The target is an MSP domain-containing protein from Ancylostoma ceylanicum.

Target sequence: MRIPIREDTIIAKKLPISNPYSIPRTFRISSSRPEIVEVGEEVLNINGLGSTTTTLYFNNVVRSPVRFEVLIFVFNAESGQQEETIMLNVTFTEE

Starting binder: RESDLRELMDLMRERAGDNIGIVIQLLRPRPDGGLSDYLVRFRDFSSGNEVVFEENIRARDPDEALDIFVRRVREELR

All structures and effects described here were predicted by computation and scored at the binding interface, rather than measured.

## Round 1: position 19

The first mutation was N19→D, in a binder loop where asparagine grazed the target's M1 and K13. The variant was superior by the score and became the baseline. Aspartate only brushed the target's M1 and R2, while the binder's R13 gained a hydrogen bond to target N89. A negative charge may suit this lysine- and arginine-bearing patch.

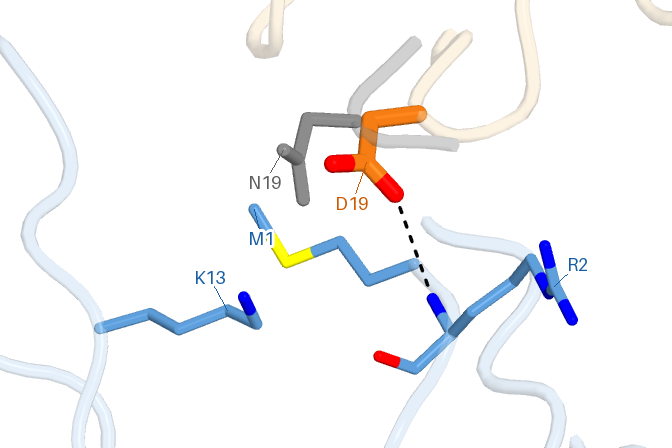
N19→D near target M1, R2 and K13, with the old side chain gray, the new one orange and target residues blue. Throughout, dashed lines are the polar contacts of just the one model drawn; only those that persist from model to model count as bonds in the text.

## Round 2: positions 10, 23 and 24

In D10→N + V23→I + I24→L, the helical D10 had formed a salt bridge with target R67. On the binder's first strand, V23 had touched target I86, and I24 had shared a backbone hydrogen bond with target T85. The combination was predicted to be severely damaging and was dropped. No reliable binding arrangement emerged, so neither the lost charge nor the reshaped strand could be singled out.

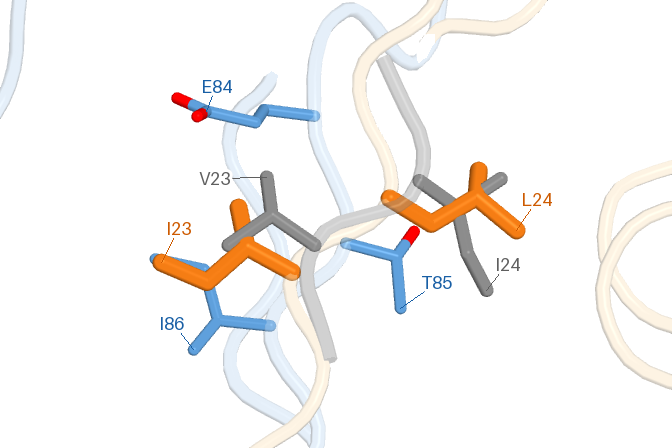
V23→I and I24→L beside target E84, T85 and I86.

## Round 3: positions 9 and 26

Next came M9→T + L26→Q. The helical M9 had rested against target M87, and the strand residue L26 against target Q81 and E83. This pair was expected to hurt and was discarded. Threonine merely skimmed target N89, and glutamine kept only the backbone hydrogen bond to E83. Both positions lost packing, so either could have been responsible.

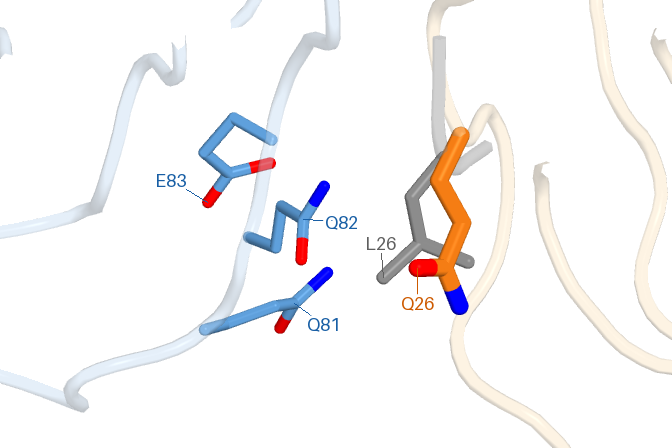
L26→Q with target Q81, Q82 and E83.

## Round 4: position 18

D18→S replaced a loop aspartate that formed a salt bridge with target R2. The result, a poorer predicted binder, was set aside. Short, uncharged serine made no lasting contact with the target, suggesting that the charge pair mattered.

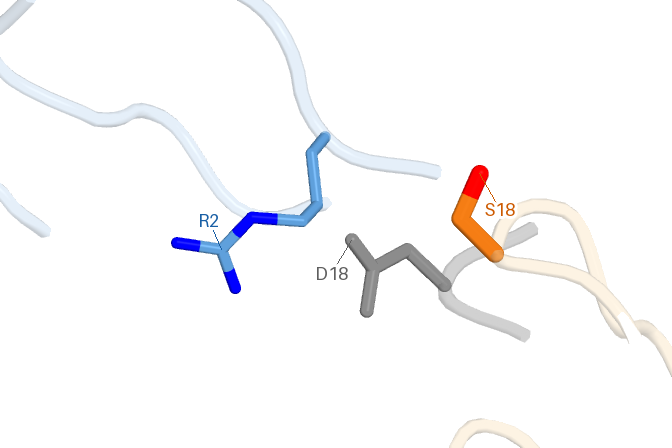
D18→S next to target R2.

## Round 5: positions 6 and 27

R6→D + L27→V changed a helical arginine that lightly touched target R67 and a strand leucine with no persistent target contact. Together they were predicted to stabilize the complex, and both entered the baseline. D6 hydrogen-bonded to target N89, while V27 stayed out of contact. That bond and the removal of a positive charge near R67 are plausible reasons, though neither mutation was tested alone.

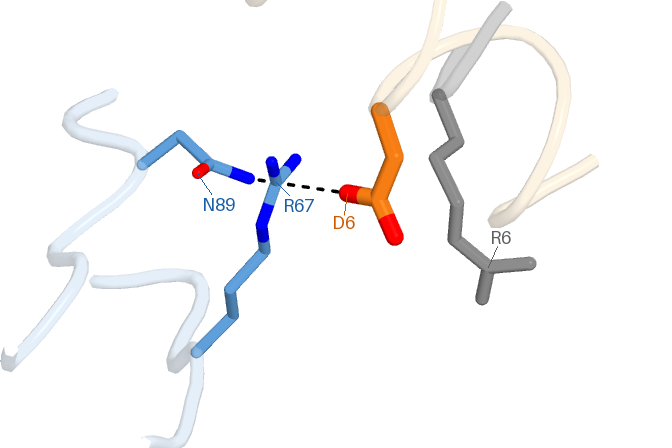
R6→D with target R67 and N89.

## Round 6: position 9

M9→P altered the methionine that now lay against target M87 and N89. The variant was inferior by the score and was not kept. Proline scarcely reached N89, and the binder lost D6's hydrogen bond to that residue and D18's salt bridge to target R2. Proline is short and cannot donate a backbone hydrogen bond, so it probably both reduced packing and disturbed the helix.

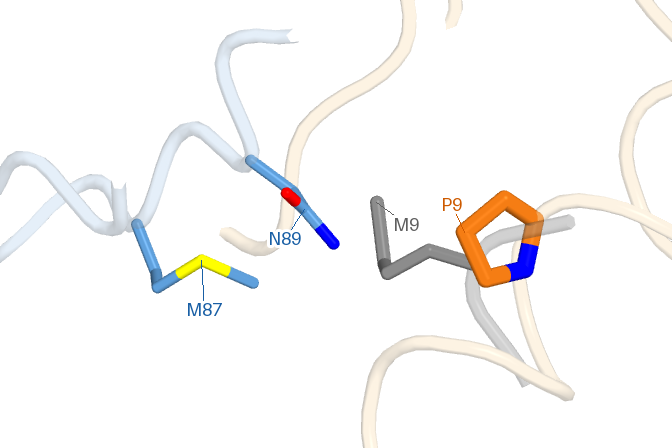
M9→P facing target M87 and N89.

## Round 7: positions 9 and 53

M9→F + F53→A changed the same methionine, along with a third-strand phenylalanine that did not engage the target. The pair was predicted to be tolerated, without gain, and the baseline stood. F9 preserved the contacts with target M87 and N89, suggesting that another large hydrophobic side chain could fill this space. A53 made no contact.

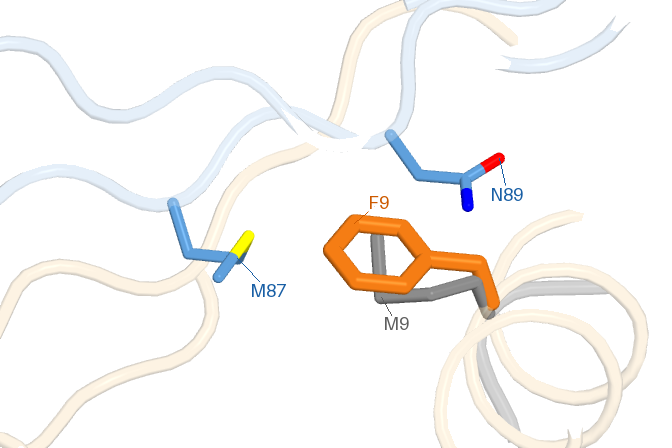
M9→F against target M87 and N89.

## Round 8: positions 9 and 62

M9→F + P62→H combined that helix substitution with one at a loop proline that grazed target Q82 and T85. This was predicted to be advantageous, and both mutations were carried forward. F9 again covered target M87 and N89. H62 nestled against target Q82, E84 and T85, hydrogen-bonding to T85 and the backbone of Q82. These additions make histidine the likelier contributor, although the round did not isolate it.

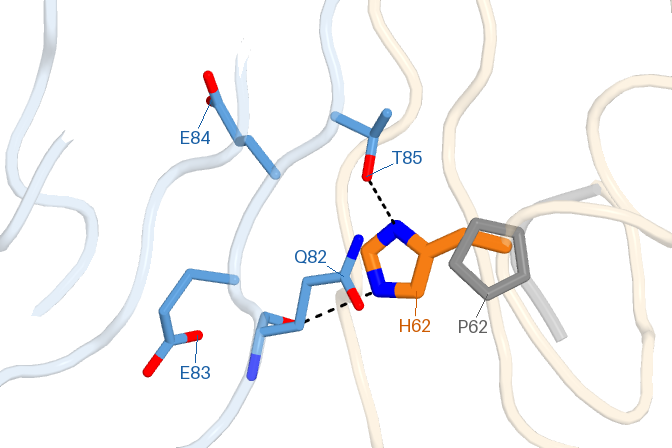
P62→H with target Q82, E83, E84 and T85.

## Round 9: positions 24 and 43

In I24→V + R43→K, the isoleucine had lain against target T85 and paired with its backbone, while the second-strand arginine had just reached target P16. The score was essentially unchanged, and neither mutation was adopted. Valine kept both interactions with T85. Lysine lost the P16 contact, which was apparently dispensable.

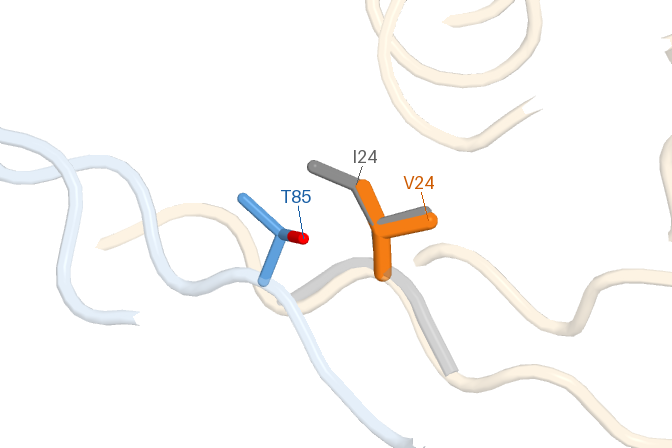
I24→V beside target T85.

## Round 10: position 24

I24→V was then tried alone, again opposite target T85. It was expected neither to help nor to hurt, so the baseline stayed. Packing and the backbone hydrogen bond both survived. Valine, like isoleucine, is β-branched and suits a strand, which may explain the tolerance.

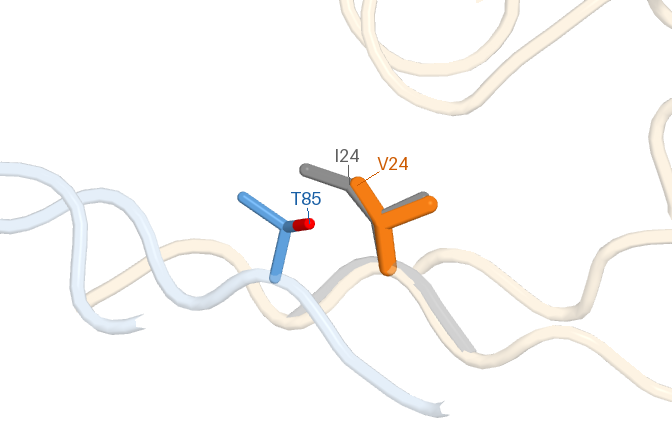
I24→V on its own, with target T85.

## Round 11: positions 25 and 26

Q25→M + L26→I changed neighboring strand residues, the first touching target E84 and the second target Q81 and E83. The outcome was a far poorer predicted binder, which was rejected. M25 still met E84, and I26 kept its packing and backbone bond with E83 but lost Q81. Round 3 had also lost Q81, hinting that leucine's reach mattered, but the contacts did not explain so large a drop.

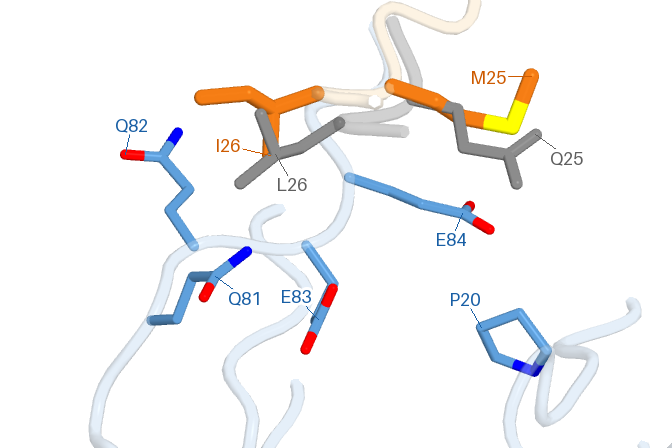
Q25→M and L26→I with target P20 and Q81 through E84.

## Round 12: positions 1, 24 and 66

R1→S + I24→V + L66→R involved the binder's terminal arginine, which made no target contact, the isoleucine opposite target T85, and a second-helix leucine that skimmed target M87. The trio was superior by the score and formed the new baseline. R66 made fuller contact with M87, perhaps through its long aliphatic stem. V24 kept only its backbone bond, and S1 remained unengaged. Since I24→V alone had been neutral, the gain probably involved one or both of the others.

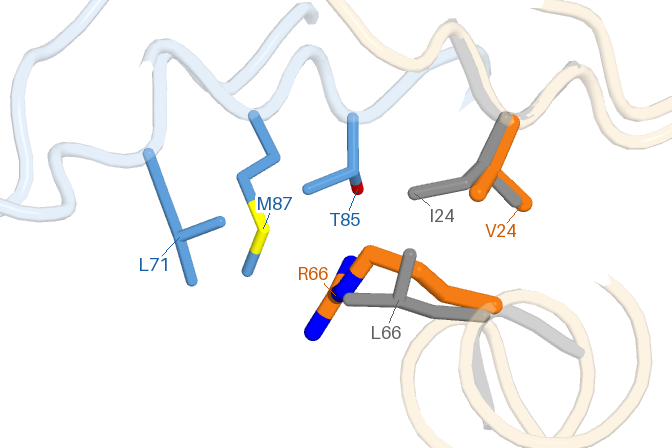
I24→V and L66→R near target L71, T85 and M87.

## Round 13: position 62

H62→L replaced the histidine that contacted target Q82, E84 and T85. It was predicted to destabilize the complex, so histidine was retained. Leucine touched only Q82, and both hydrogen bonds disappeared. This polar patch appeared to reward a hydrogen-bonding side chain over hydrophobic bulk.

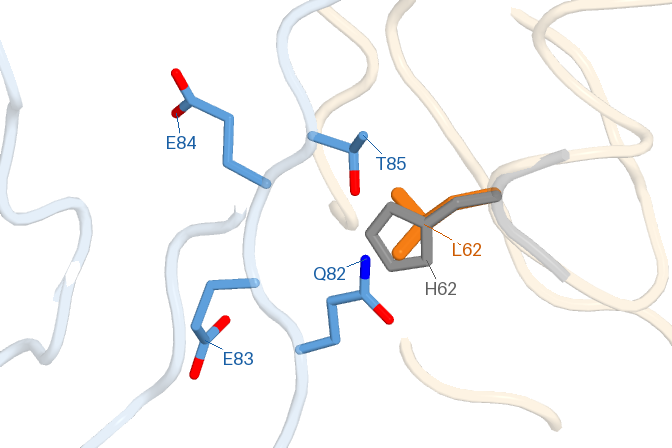
H62→L with target Q82, E83, E84 and T85.

## Round 14: positions 25 and 29

Q25→S + P29→K changed the glutamine lying against target E84 and a loop proline at the edge of target Q81. Neither superior nor inferior by the score, the pair was left out. S25 hydrogen-bonded to E84, as did a salt bridge from the binder's R41, while K29 only brushed Q81. The added polar interactions brought no evident net benefit.

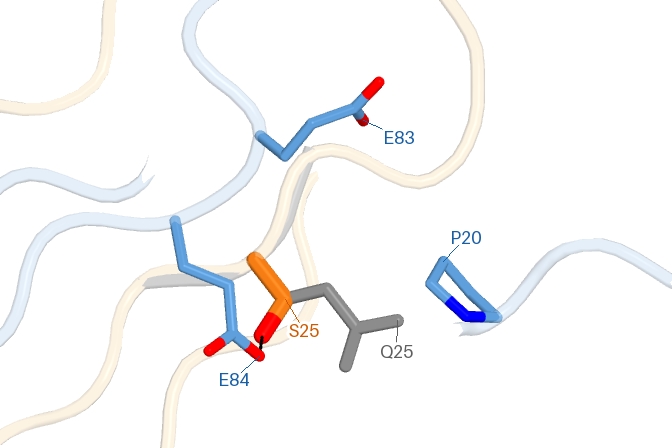
Q25→S with target P20, E83 and E84.

## Round 15: position 47

S47→N altered a loop serine with no sustained target contact. Its predicted effect was neutral, and the baseline was unchanged. Asparagine did not engage the target either, which probably explains the indifference.

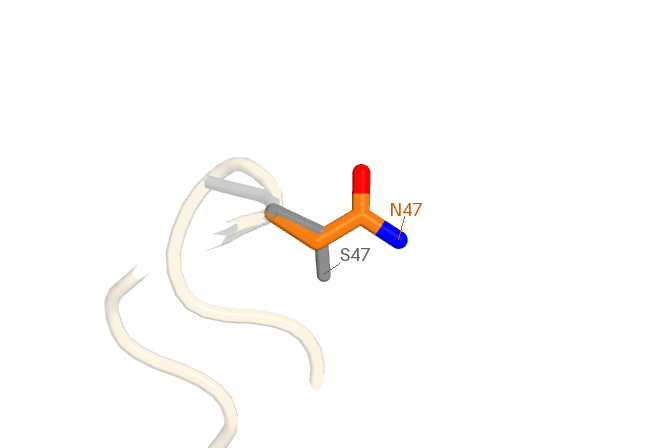
S47→N, with no target residue close enough to draw.

## Round 16: positions 43 and 49

R43→W + N49→L changed two strand residues, the arginine grazing target P16 and the asparagine resting on it. They were predicted to be tolerated but no better, and were not adopted. W43 covered target L15 and P16, and L49 kept the P16 contact. Meanwhile the binder's F45 traded target P16 and I86 for L88, so packing may have been redistributed rather than increased.

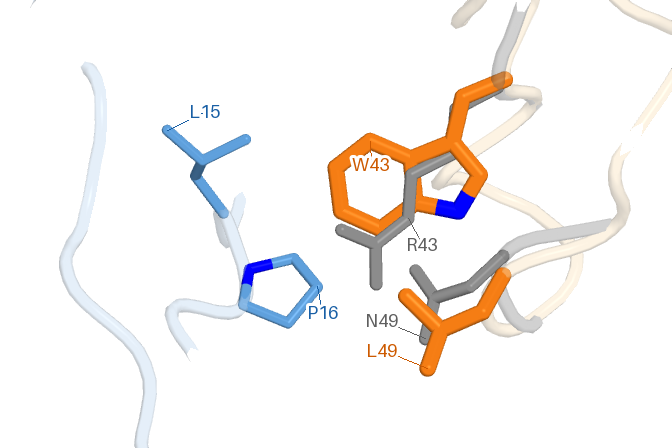
R43→W and N49→L over target L15 and P16.

## What the predictions favor

The best design was the round 12 baseline, carrying R1→S + R6→D + M9→F + N19→D + I24→V + L27→V + P62→H + L66→R. It was a far better predicted binder than the starting design, with a confidently modelled interface.

Final binder: SESDLDELFDLMRERAGDDIGIVVQLVRPRPDGGLSDYLVRFRDFSSGNEVVFEENIRARDHDEARDIFVRRVREELR

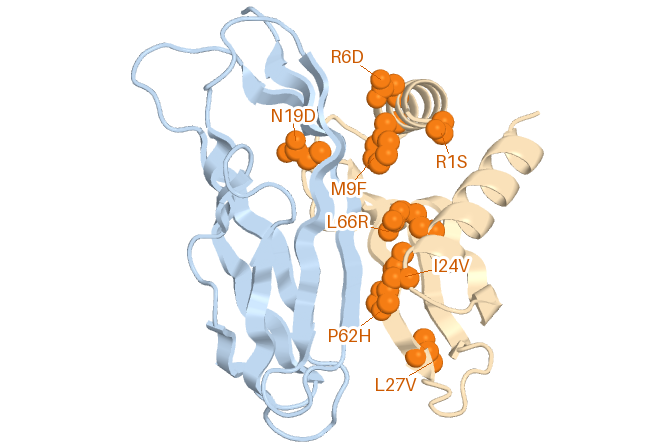
The final complex, with the target pale blue, the binder pale orange and side chains that differ from the start as orange spheres.

The predictions favor a binder strand whose positions 22, 24 and 26 pair with the backbone of target M87, T85 and E83. Isoleucine or valine fits at binder position 24, while leucine at 26 is best kept, though it was never changed alone. Target M87 favors cover from large side chains, such as methionine or phenylalanine at binder position 9 and possibly arginine at 66.

Around this core, the models favor aspartates at binder positions 18, 19 and 10, facing target R2, K13 and R67, with the clearest evidence for the first two. They also support aspartate at 6, bonding to target N89, and histidine at 62, bonding to Q82 and T85.

The changes to avoid are proline and probably other small residues at binder position 9, loss of the charge at 18, and a purely hydrophobic residue at 62. Extra hydrophobic bulk over target L15 and P16 offered no predicted gain.